# Substitutions in a minibinder against a family 25 carbohydrate-binding module

The target was a Bacillota protein containing a family 25 carbohydrate-binding module, and the sequence used may represent a single domain of it.

Target sequence: MYHHGWSDSQKGVHVKSLSPDGKDITIIYNGLLDKSGASQVFLHAGFGDPANWRIVDDYRMQRTPEGWKKTLNMEDSTLTFCFRDAANNWDNNNGYNWTYKIT

The site combined a helical patch (target L32, L33, K35 and S36) with a strand and loop running from A87 to N97. This stretch is rich in asparagines, whose amides can both donate and accept hydrogen bonds. Target W90, H44 and W53 offered rings for packing.

The starting minibinder had 87 residues: LSPRMQLVLQNLMTYGKAQNPANMKPLSAEEILAKHIKMGLELVGGDAEKLIKEARAHFLKNVKDKKKAEELAKNVKKAIEIYLASQ

Predicted starting complex, target first:
Amino acid sequence: MYHHGWSDSQKGVHVKSLSPDGKDITIIYNGLLDKSGASQVFLHAGFGDPANWRIVDDYRMQRTPEGWKKTLNMEDSTLTFCFRDAANNWDNNNGYNWTYKIT
Amino acid sequence: LSPRMQLVLQNLMTYGKAQNPANMKPLSAEEILAKHIKMGLELVGGDAEKLIKEARAHFLKNVKDKKKAEELAKNVKKAIEIYLASQ
């Protein structure tokens, strides 16, 4: 068991650490986009300062029975992220986004 | 509220602004805003007053500063009115 992960179950966002150092993670999403019937979900994520994202990219997520999944390696100590579908509908936590940190 | 309406209201709340989109030609904030105004109107059966009221309620619930929430509600109401006038 690795202690870096967390869940926001009400909004359908879960982060699991796959390694003791917290650098290998899986993000699982079953929030508003999934509940609205999106055929594809993208993880929109950036590293570093939450106010000034670096290495911003969109990652196609894989649909699974648990929800939409993406596994990634941390490029910095802080990841900030939200979600979109293919039609520019955004689930961004009312603009606050979500943040995962390696402490 | 339905998940689709919750998505609409969230995208009206951010005024169509995407978070630093990368590796694609993003829709403008204006285009995303107009898209969600259209979706919202469809979900309320064309009842613009209902959409305006629900958006204002959402902003008051989710924006900490009530003055900012009311200002956003006024701006979104105006955007909905401009959208309807352009149809």
């Amino acid at each position: 068991m690795y202690h870096h992960g967390w869940s926001d179950s009400q909004k359908g966002v879960h982060v699991k650490s796959l390694s003791p150092d917290g650098k290998d993670i899986t993000i699982i999403y079953n929030g508003l986009l999934d509940k609205s019937g999106a055929s594809q979900v993208f993880l929109h994520a950036g590293f570093g300062d939450p106010a000034n994202w670096r290495i911003v990219d969109d990652y196609r997520m894989q649909r699974t029975p648990e929800g939409w999944k993406k596994t990634l390696n941390m490029e910095d100590s802080t990841l900030t992220f939200c979600f979109r579908d293919a039609a520019n509908n955004w689930d961004n936590n009312n603009g606050y986004n979500w943040t995962y940190k390696i402490t | 509220l339905s998940p689709r309406m919750q998505l609409v209201l969230q995208n009206l709340m951010t005024y169509g602004k995407a978070q630093n989109p990368a590796n694609m030609k993003p829709l403008s904030a204006e285009e995303i805003l107009a898209k969600h105004i259209k979706m919202g109107l469809e979900l309320v059966g064309g009842d613009a007053e209902k959409l305006i009221k629900e958006a204002r309620a959402h902003f008051l619930k989710n924006v900490k500063d009530k003055k900012k929430a009311e200002e956003l509600a006024k701006n979104v109401k105006k955007a909905i009115e401009i959208y309807l006038a352009s149809q």

Its first helix lay against the helical patch and target W90 to N94. The following loop reached target H44 and W53, while helices 2 and 3 supplied hydrogen bonds to target A87, N89 and N94. Binding was never measured: all structures and outcomes here came from a structure prediction model.

## Candidate 1: Q10Y

Q10Y, in helix 1, gave a far poorer predicted binder than the start. Binder Q10 had hydrogen-bonded to target D91 and to the backbone of W90, N93 and N94. With tyrosine, the model could not place the binder reliably. A bulky ring with a single hydroxyl probably could not replace the amide in this network. The start remained the running best.

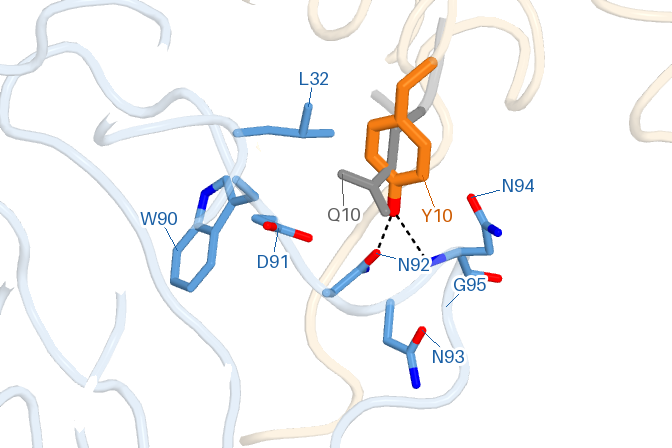
Q10Y, with the old side chain in gray, the new one in orange and target residues, including W90, D91, N93 and N94, in blue. Each close-up shows one of several predicted models, with close polar atoms joined by dashes; only those that persist from model to model count as bonds in the text.

## Candidate 2: Q19R

The loop substitution Q19R was predicted to strengthen binding. Glutamine had rested against target W53, C82 and N97, with its backbone hydrogen-bonded to H44, whereas arginine only grazed target W90. Elsewhere, however, binder Q10 gained a hydrogen bond to the backbone of target N92, and binder T14 bonded to N92 and packed against N94. The benefit may therefore have come from the way neighboring residues settled. Q19R was carried forward.

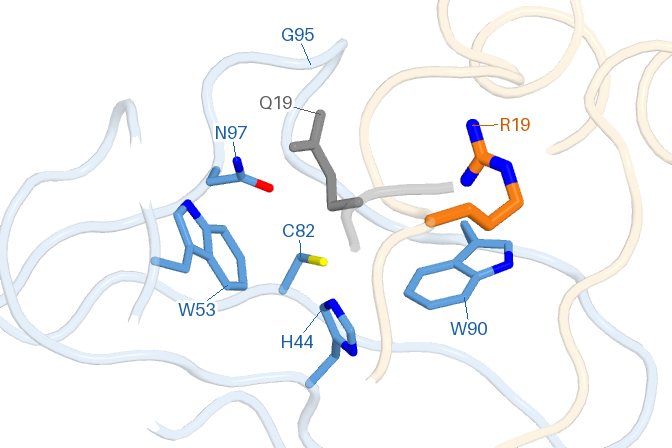
Q19R with target H44, W53, C82, W90 and N97.

## Candidate 3: Y15P

Y15P left predicted binding about level with the running best. Neither residue made a lasting target contact from this loop position. Binder Q10 lost its bond to the target N92 backbone and binder A18 left target W90, apparently at little cost. The substitution was not kept.

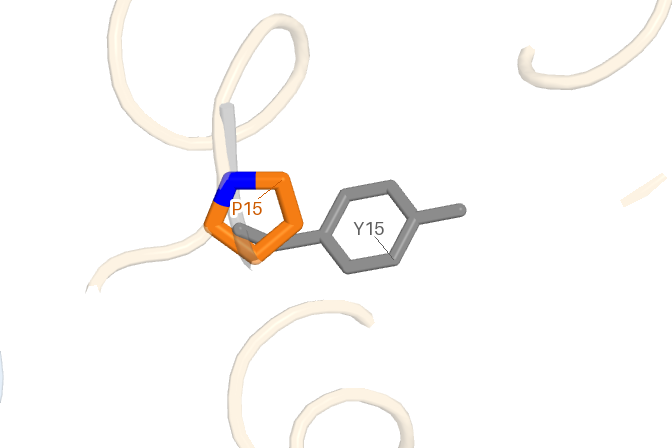
Y15P, with no target residue near enough to be drawn.

## Candidate 4: K17P

With K17P, the design was far less likely to bind, by the model. The loop lysine had no persistent target contact, yet the proline variant had no dependable placement, so lost lysine contacts did not explain the result. Proline restricts the backbone and may have been incompatible with the loop as it lay in this design. K17 stayed.

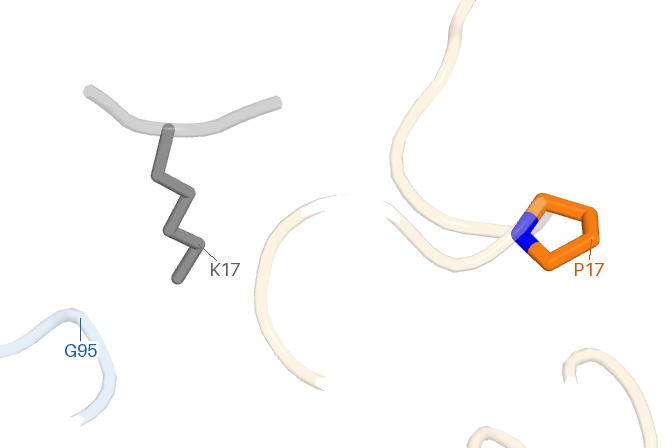
K17P overlaid on the earlier design's pose, near target G95.

## Candidate 5: K35Y

K35Y, in helix 2, was expected to reduce affinity sharply. Binder K35 had donated a hydrogen bond to the backbone of target A87, and with tyrosine the model found no convincing arrangement of the complex. A flexible chain ending in an amine plausibly reached that carbonyl where a rigid ring could not. Lysine was retained.

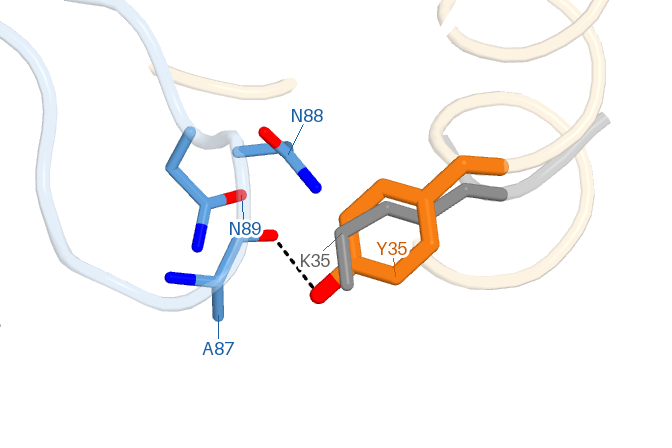
Binder K35Y beside target A87, N88 and N89.

## Candidate 6: R19I

R19I produced a much poorer predicted binder and was dropped. Although arginine had only brushed target W90, the isoleucine variant could not be positioned with confidence. Both glutamine and arginine had supported a defined complex, which suggested that this loop position suited a flexible polar side chain better than a β-branched hydrophobic one.

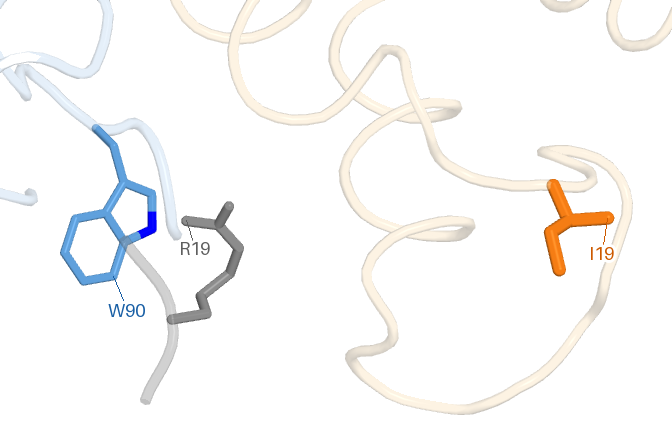
R19I overlaid on the earlier design's pose, near target W90.

## Candidate 7: L27Y

The modelled interface deteriorated greatly with L27Y. The loop leucine had packed against target N88, which tyrosine scarcely reached, and the binder shifted. Binder Y15 and H36 gained packing on target W90 and N89, respectively, but binder R4 lost its backbone hydrogen bond to target S36, and binder T14 and A18 lost packing on target N94 and W90. The larger ring probably did not fit where leucine had, and L27 was kept.

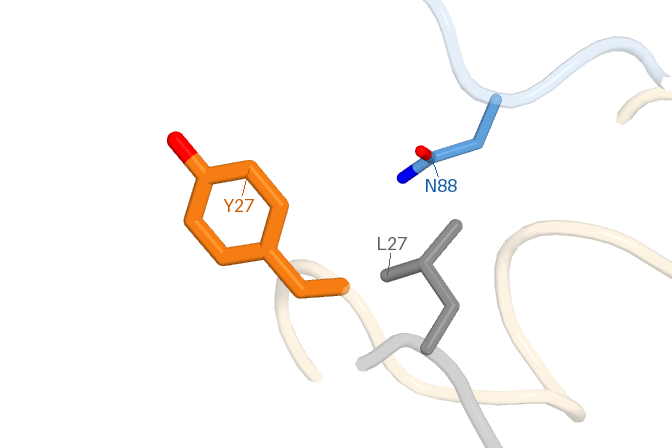
L27Y next to target N88.

## Candidate 8: L33S

L33S, in a binder loop, was expected to enhance affinity greatly. Neither leucine nor serine was in steady contact with the target, but the binder changed position. Its Q10 regained a hydrogen bond to the target W90 backbone and gave up the one to N92, while binder A18 and M24 lost packing on target W90 and R84.

These exchanges did not readily explain so large a gain. A small polar residue may have altered the loop leading into helix 2 and let the binder seat differently. Q19R+L33S became the running best.

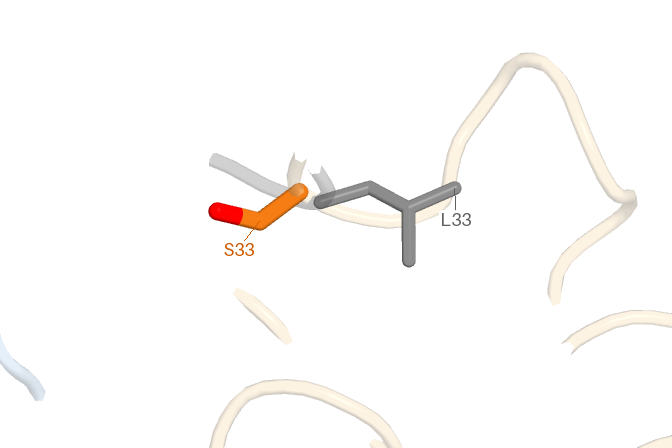
Binder L33S, with no target residue close enough to be shown.

## Candidate 9: R4Q

R4Q made no appreciable difference to predicted binding and was not adopted. Near the start of helix 1, glutamine lay against target S36 just as arginine had, suggesting that this contact did not need a positive charge.

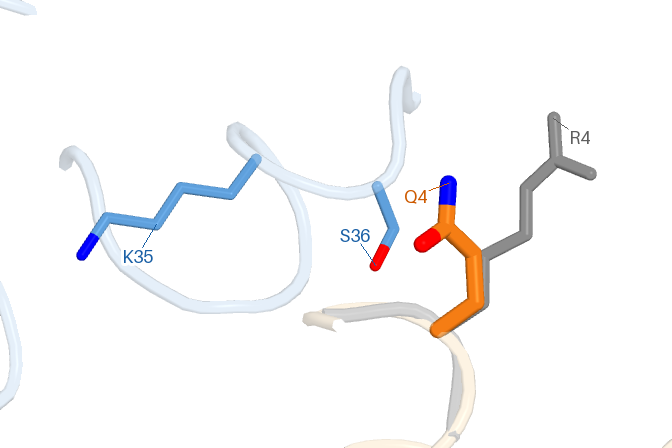
R4Q beside target K35 and S36.

## Candidate 10: H58R

With H58R, in helix 3, expected affinity was essentially unchanged. Arginine preserved histidine's hydrogen bond to target N94, although binder Q10 lost its bond to the target W90 backbone. Either polar side chain seemed able to partner the N94 amide. H58 remained.

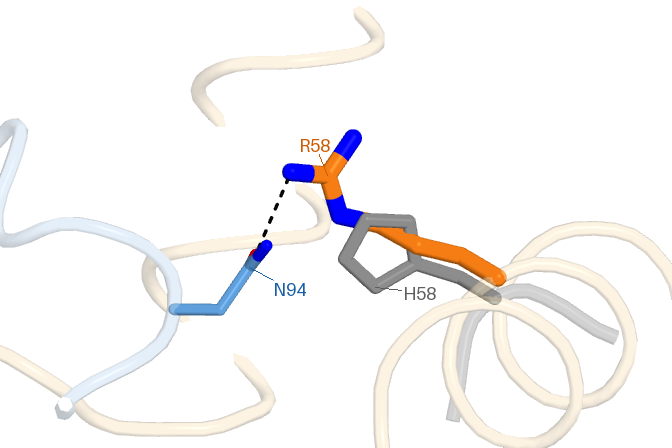
H58R with target N94.

## Candidate 11: R4K

The R4K design was about as likely to bind as the running best, by the model. Lysine kept both the charge and the packing against target S36, while the backbone hydrogen bond from binder P3 to that serine disappeared without evident penalty. R4K was not carried forward.

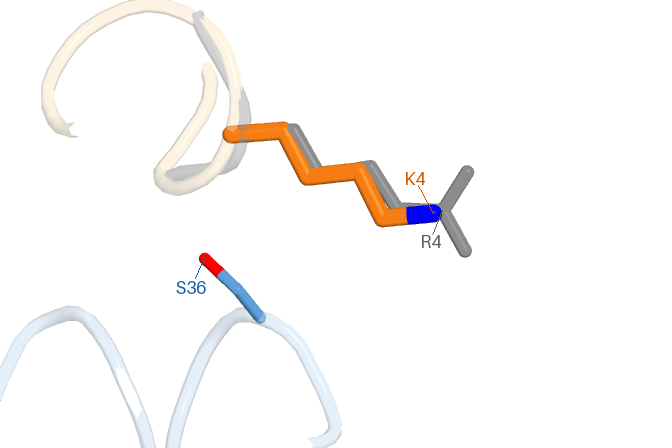
R4K next to target S36.

## Candidate 12: K17P

K17P, now made on Q19R+L33S, gave a better predicted binder. In this background lysine lightly touched target H44, C82, W90 and N92, whereas proline packed against H44, W53 and W90. Its compact, nonpolar ring is well suited to aromatic surfaces.

The same substitution had been strongly disfavored in candidate 4, and the two backgrounds differed only by L33S. The shift that accompanied L33S had probably brought position 17 to where proline could use those rings. K17P+Q19R+L33S became the running best.

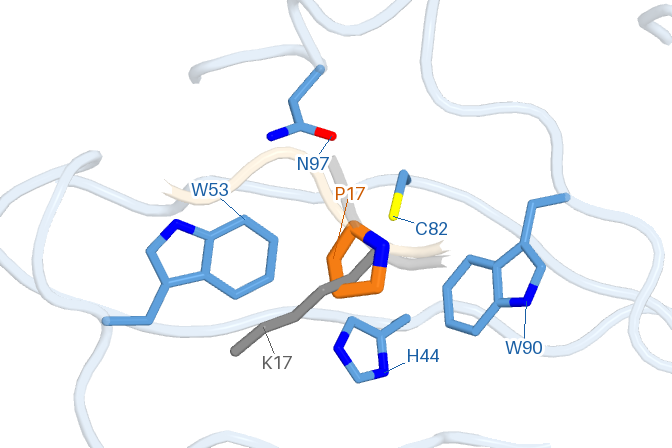
K17P among target H44, W53, C82, W90 and N97.

## Candidate 13: Y15P

Y15P, repeated on the new running best, again left predicted binding about the same. By now tyrosine hydrogen-bonded to the target N88 backbone and lay against W90. Proline merely skimmed target N92, but the backbone of binder T14 gained a hydrogen bond to that residue, perhaps offsetting the loss. Y15 stayed.

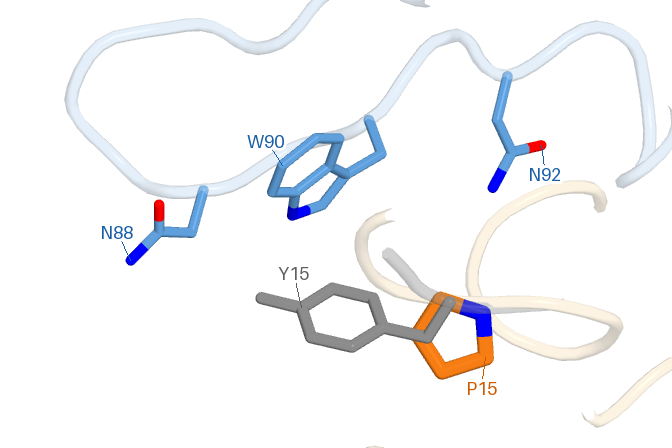
Y15P with target N88, W90 and N92.

## Candidate 14: Y15I

The modelled interface neither improved nor deteriorated appreciably with Y15I, which was set aside. Isoleucine kept none of tyrosine's contacts with target N88 and W90, and binder T14 lost packing on target N94 and G95. A hydrogen bond gained between binder Q10 and the target N92 backbone may have compensated.

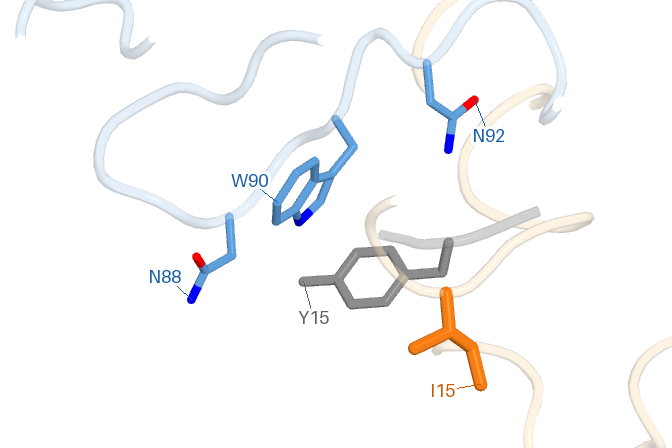
Y15I near target N88, W90 and N92.

## Candidate 15: Y15Q

Y15Q yielded a comparable predicted binder and was not kept. Glutamine made no stable target contact, binder T14 lost its packing on target N94, and binder R19 came to rest against target V56. Since proline, isoleucine and glutamine were all tolerated, tyrosine's contacts with target N88 and W90 appeared dispensable.

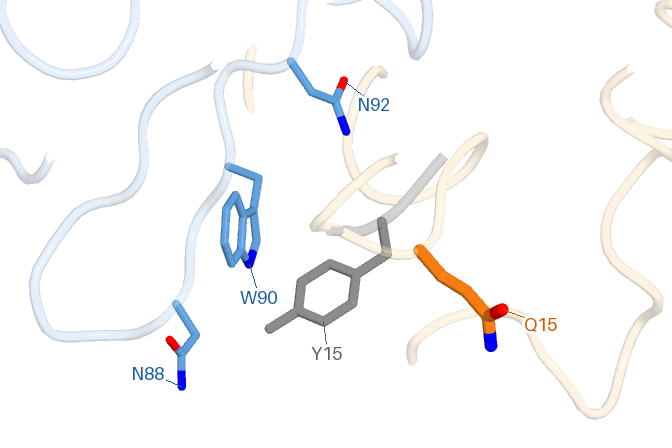
Y15Q alongside target N88, W90 and N92.

## Candidate 16: N11I

N11I, in helix 1, was predicted to weaken binding. Asparagine had hydrogen-bonded to the backbone of target W90 and packed against that residue. Isoleucine, whose side chain cannot form such a bond, lay against target N89 instead.

Contacts changed along the helix as well. Binder L7 exchanged target N89 for L32, binder R4 replaced P3 as a hydrogen-bond partner of target S36, and binder Q10 lost its bond to the target N93 backbone. Hydrophobic packing apparently could not make up for the lost polar contacts, and N11 was retained.

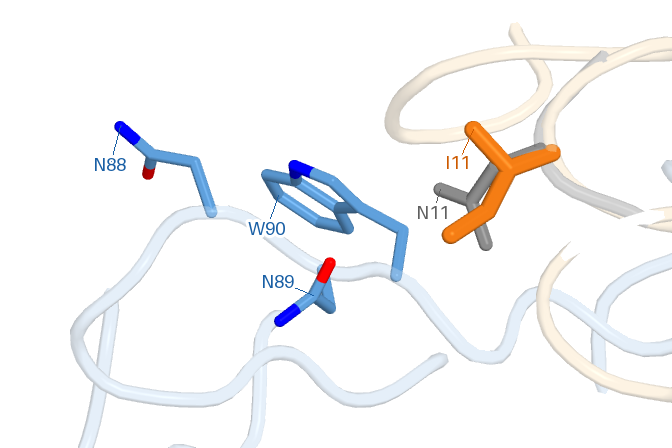
N11I beside target N88, N89 and W90.

## Candidate 17: A18I

A18I had little effect on expected affinity. Both residues packed on target G95 and bonded to target N97 through the loop backbone, an interaction that needs no particular side chain. The added bulk brought no new partner, and binder Q10, P17 and H58 lost contacts with target N93, W53 and N94, respectively. Alanine was kept.

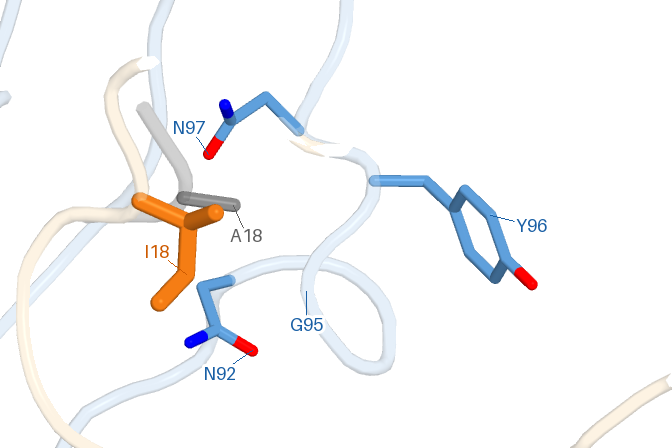
A18I with target N92, G95, Y96 and N97.

## Candidate 18: R4A

R4A was predicted to leave binding much as it was, and was not adopted. Alanine hardly reached target S36, where arginine had packed. Together with the glutamine and lysine variants, this implied that neither length nor charge mattered much at binder position 4.

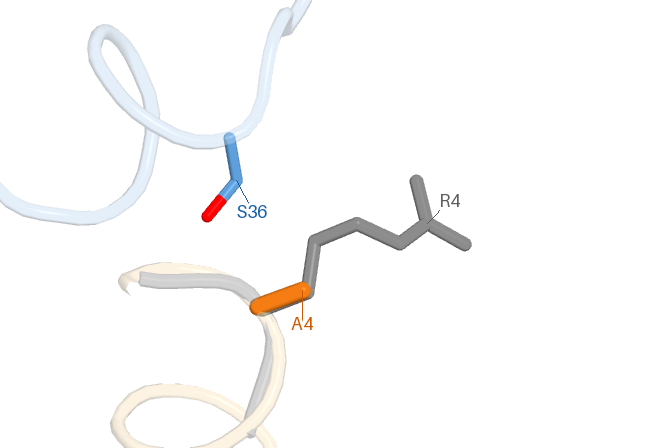
R4A near target S36.

## The final design

The best design overall was K17P+Q19R+L33S, a far better predicted binder than the start, with a confidently modelled interface.

Final sequence: LSPRMQLVLQNLMTYGPARNPANMKPLSAEEISAKHIKMGLELVGGDAEKLIKEARAHFLKNVKDKKKAEELAKNVKKAIEIYLASQ

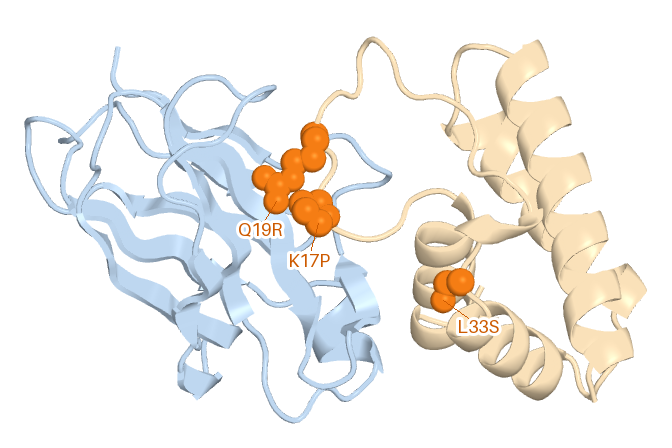
The final complex, with the target in pale blue, the binder in pale orange and the side chains changed by K17P+Q19R+L33S as orange spheres.

## What this target wanted from a binder

The predictions favored polar side chains that could hydrogen-bond to the target's A87 to N97 stretch, especially its backbone. Amides at binder Q10 and N11 and the amine of binder K35 appeared central. Binder T14, H36, H58 and N62 added bonds to the target's asparagines, and arginine served about equally at position 58. Binder P3, Q6 and L7 covered the helical patch, though they were never varied.

In the loops, the model preferred leucine to tyrosine at binder position 27, arginine at 19 and serine at 33. Proline at 17 suited target H44, W53 and W90, but only with binder S33 present. Binder positions 4, 15 and 18 tolerated the substitutions tried, without gain. The predictions argued against tyrosine at binder positions 10, 27 and 35, and against isoleucine in place of the polar residues at 11 and 19.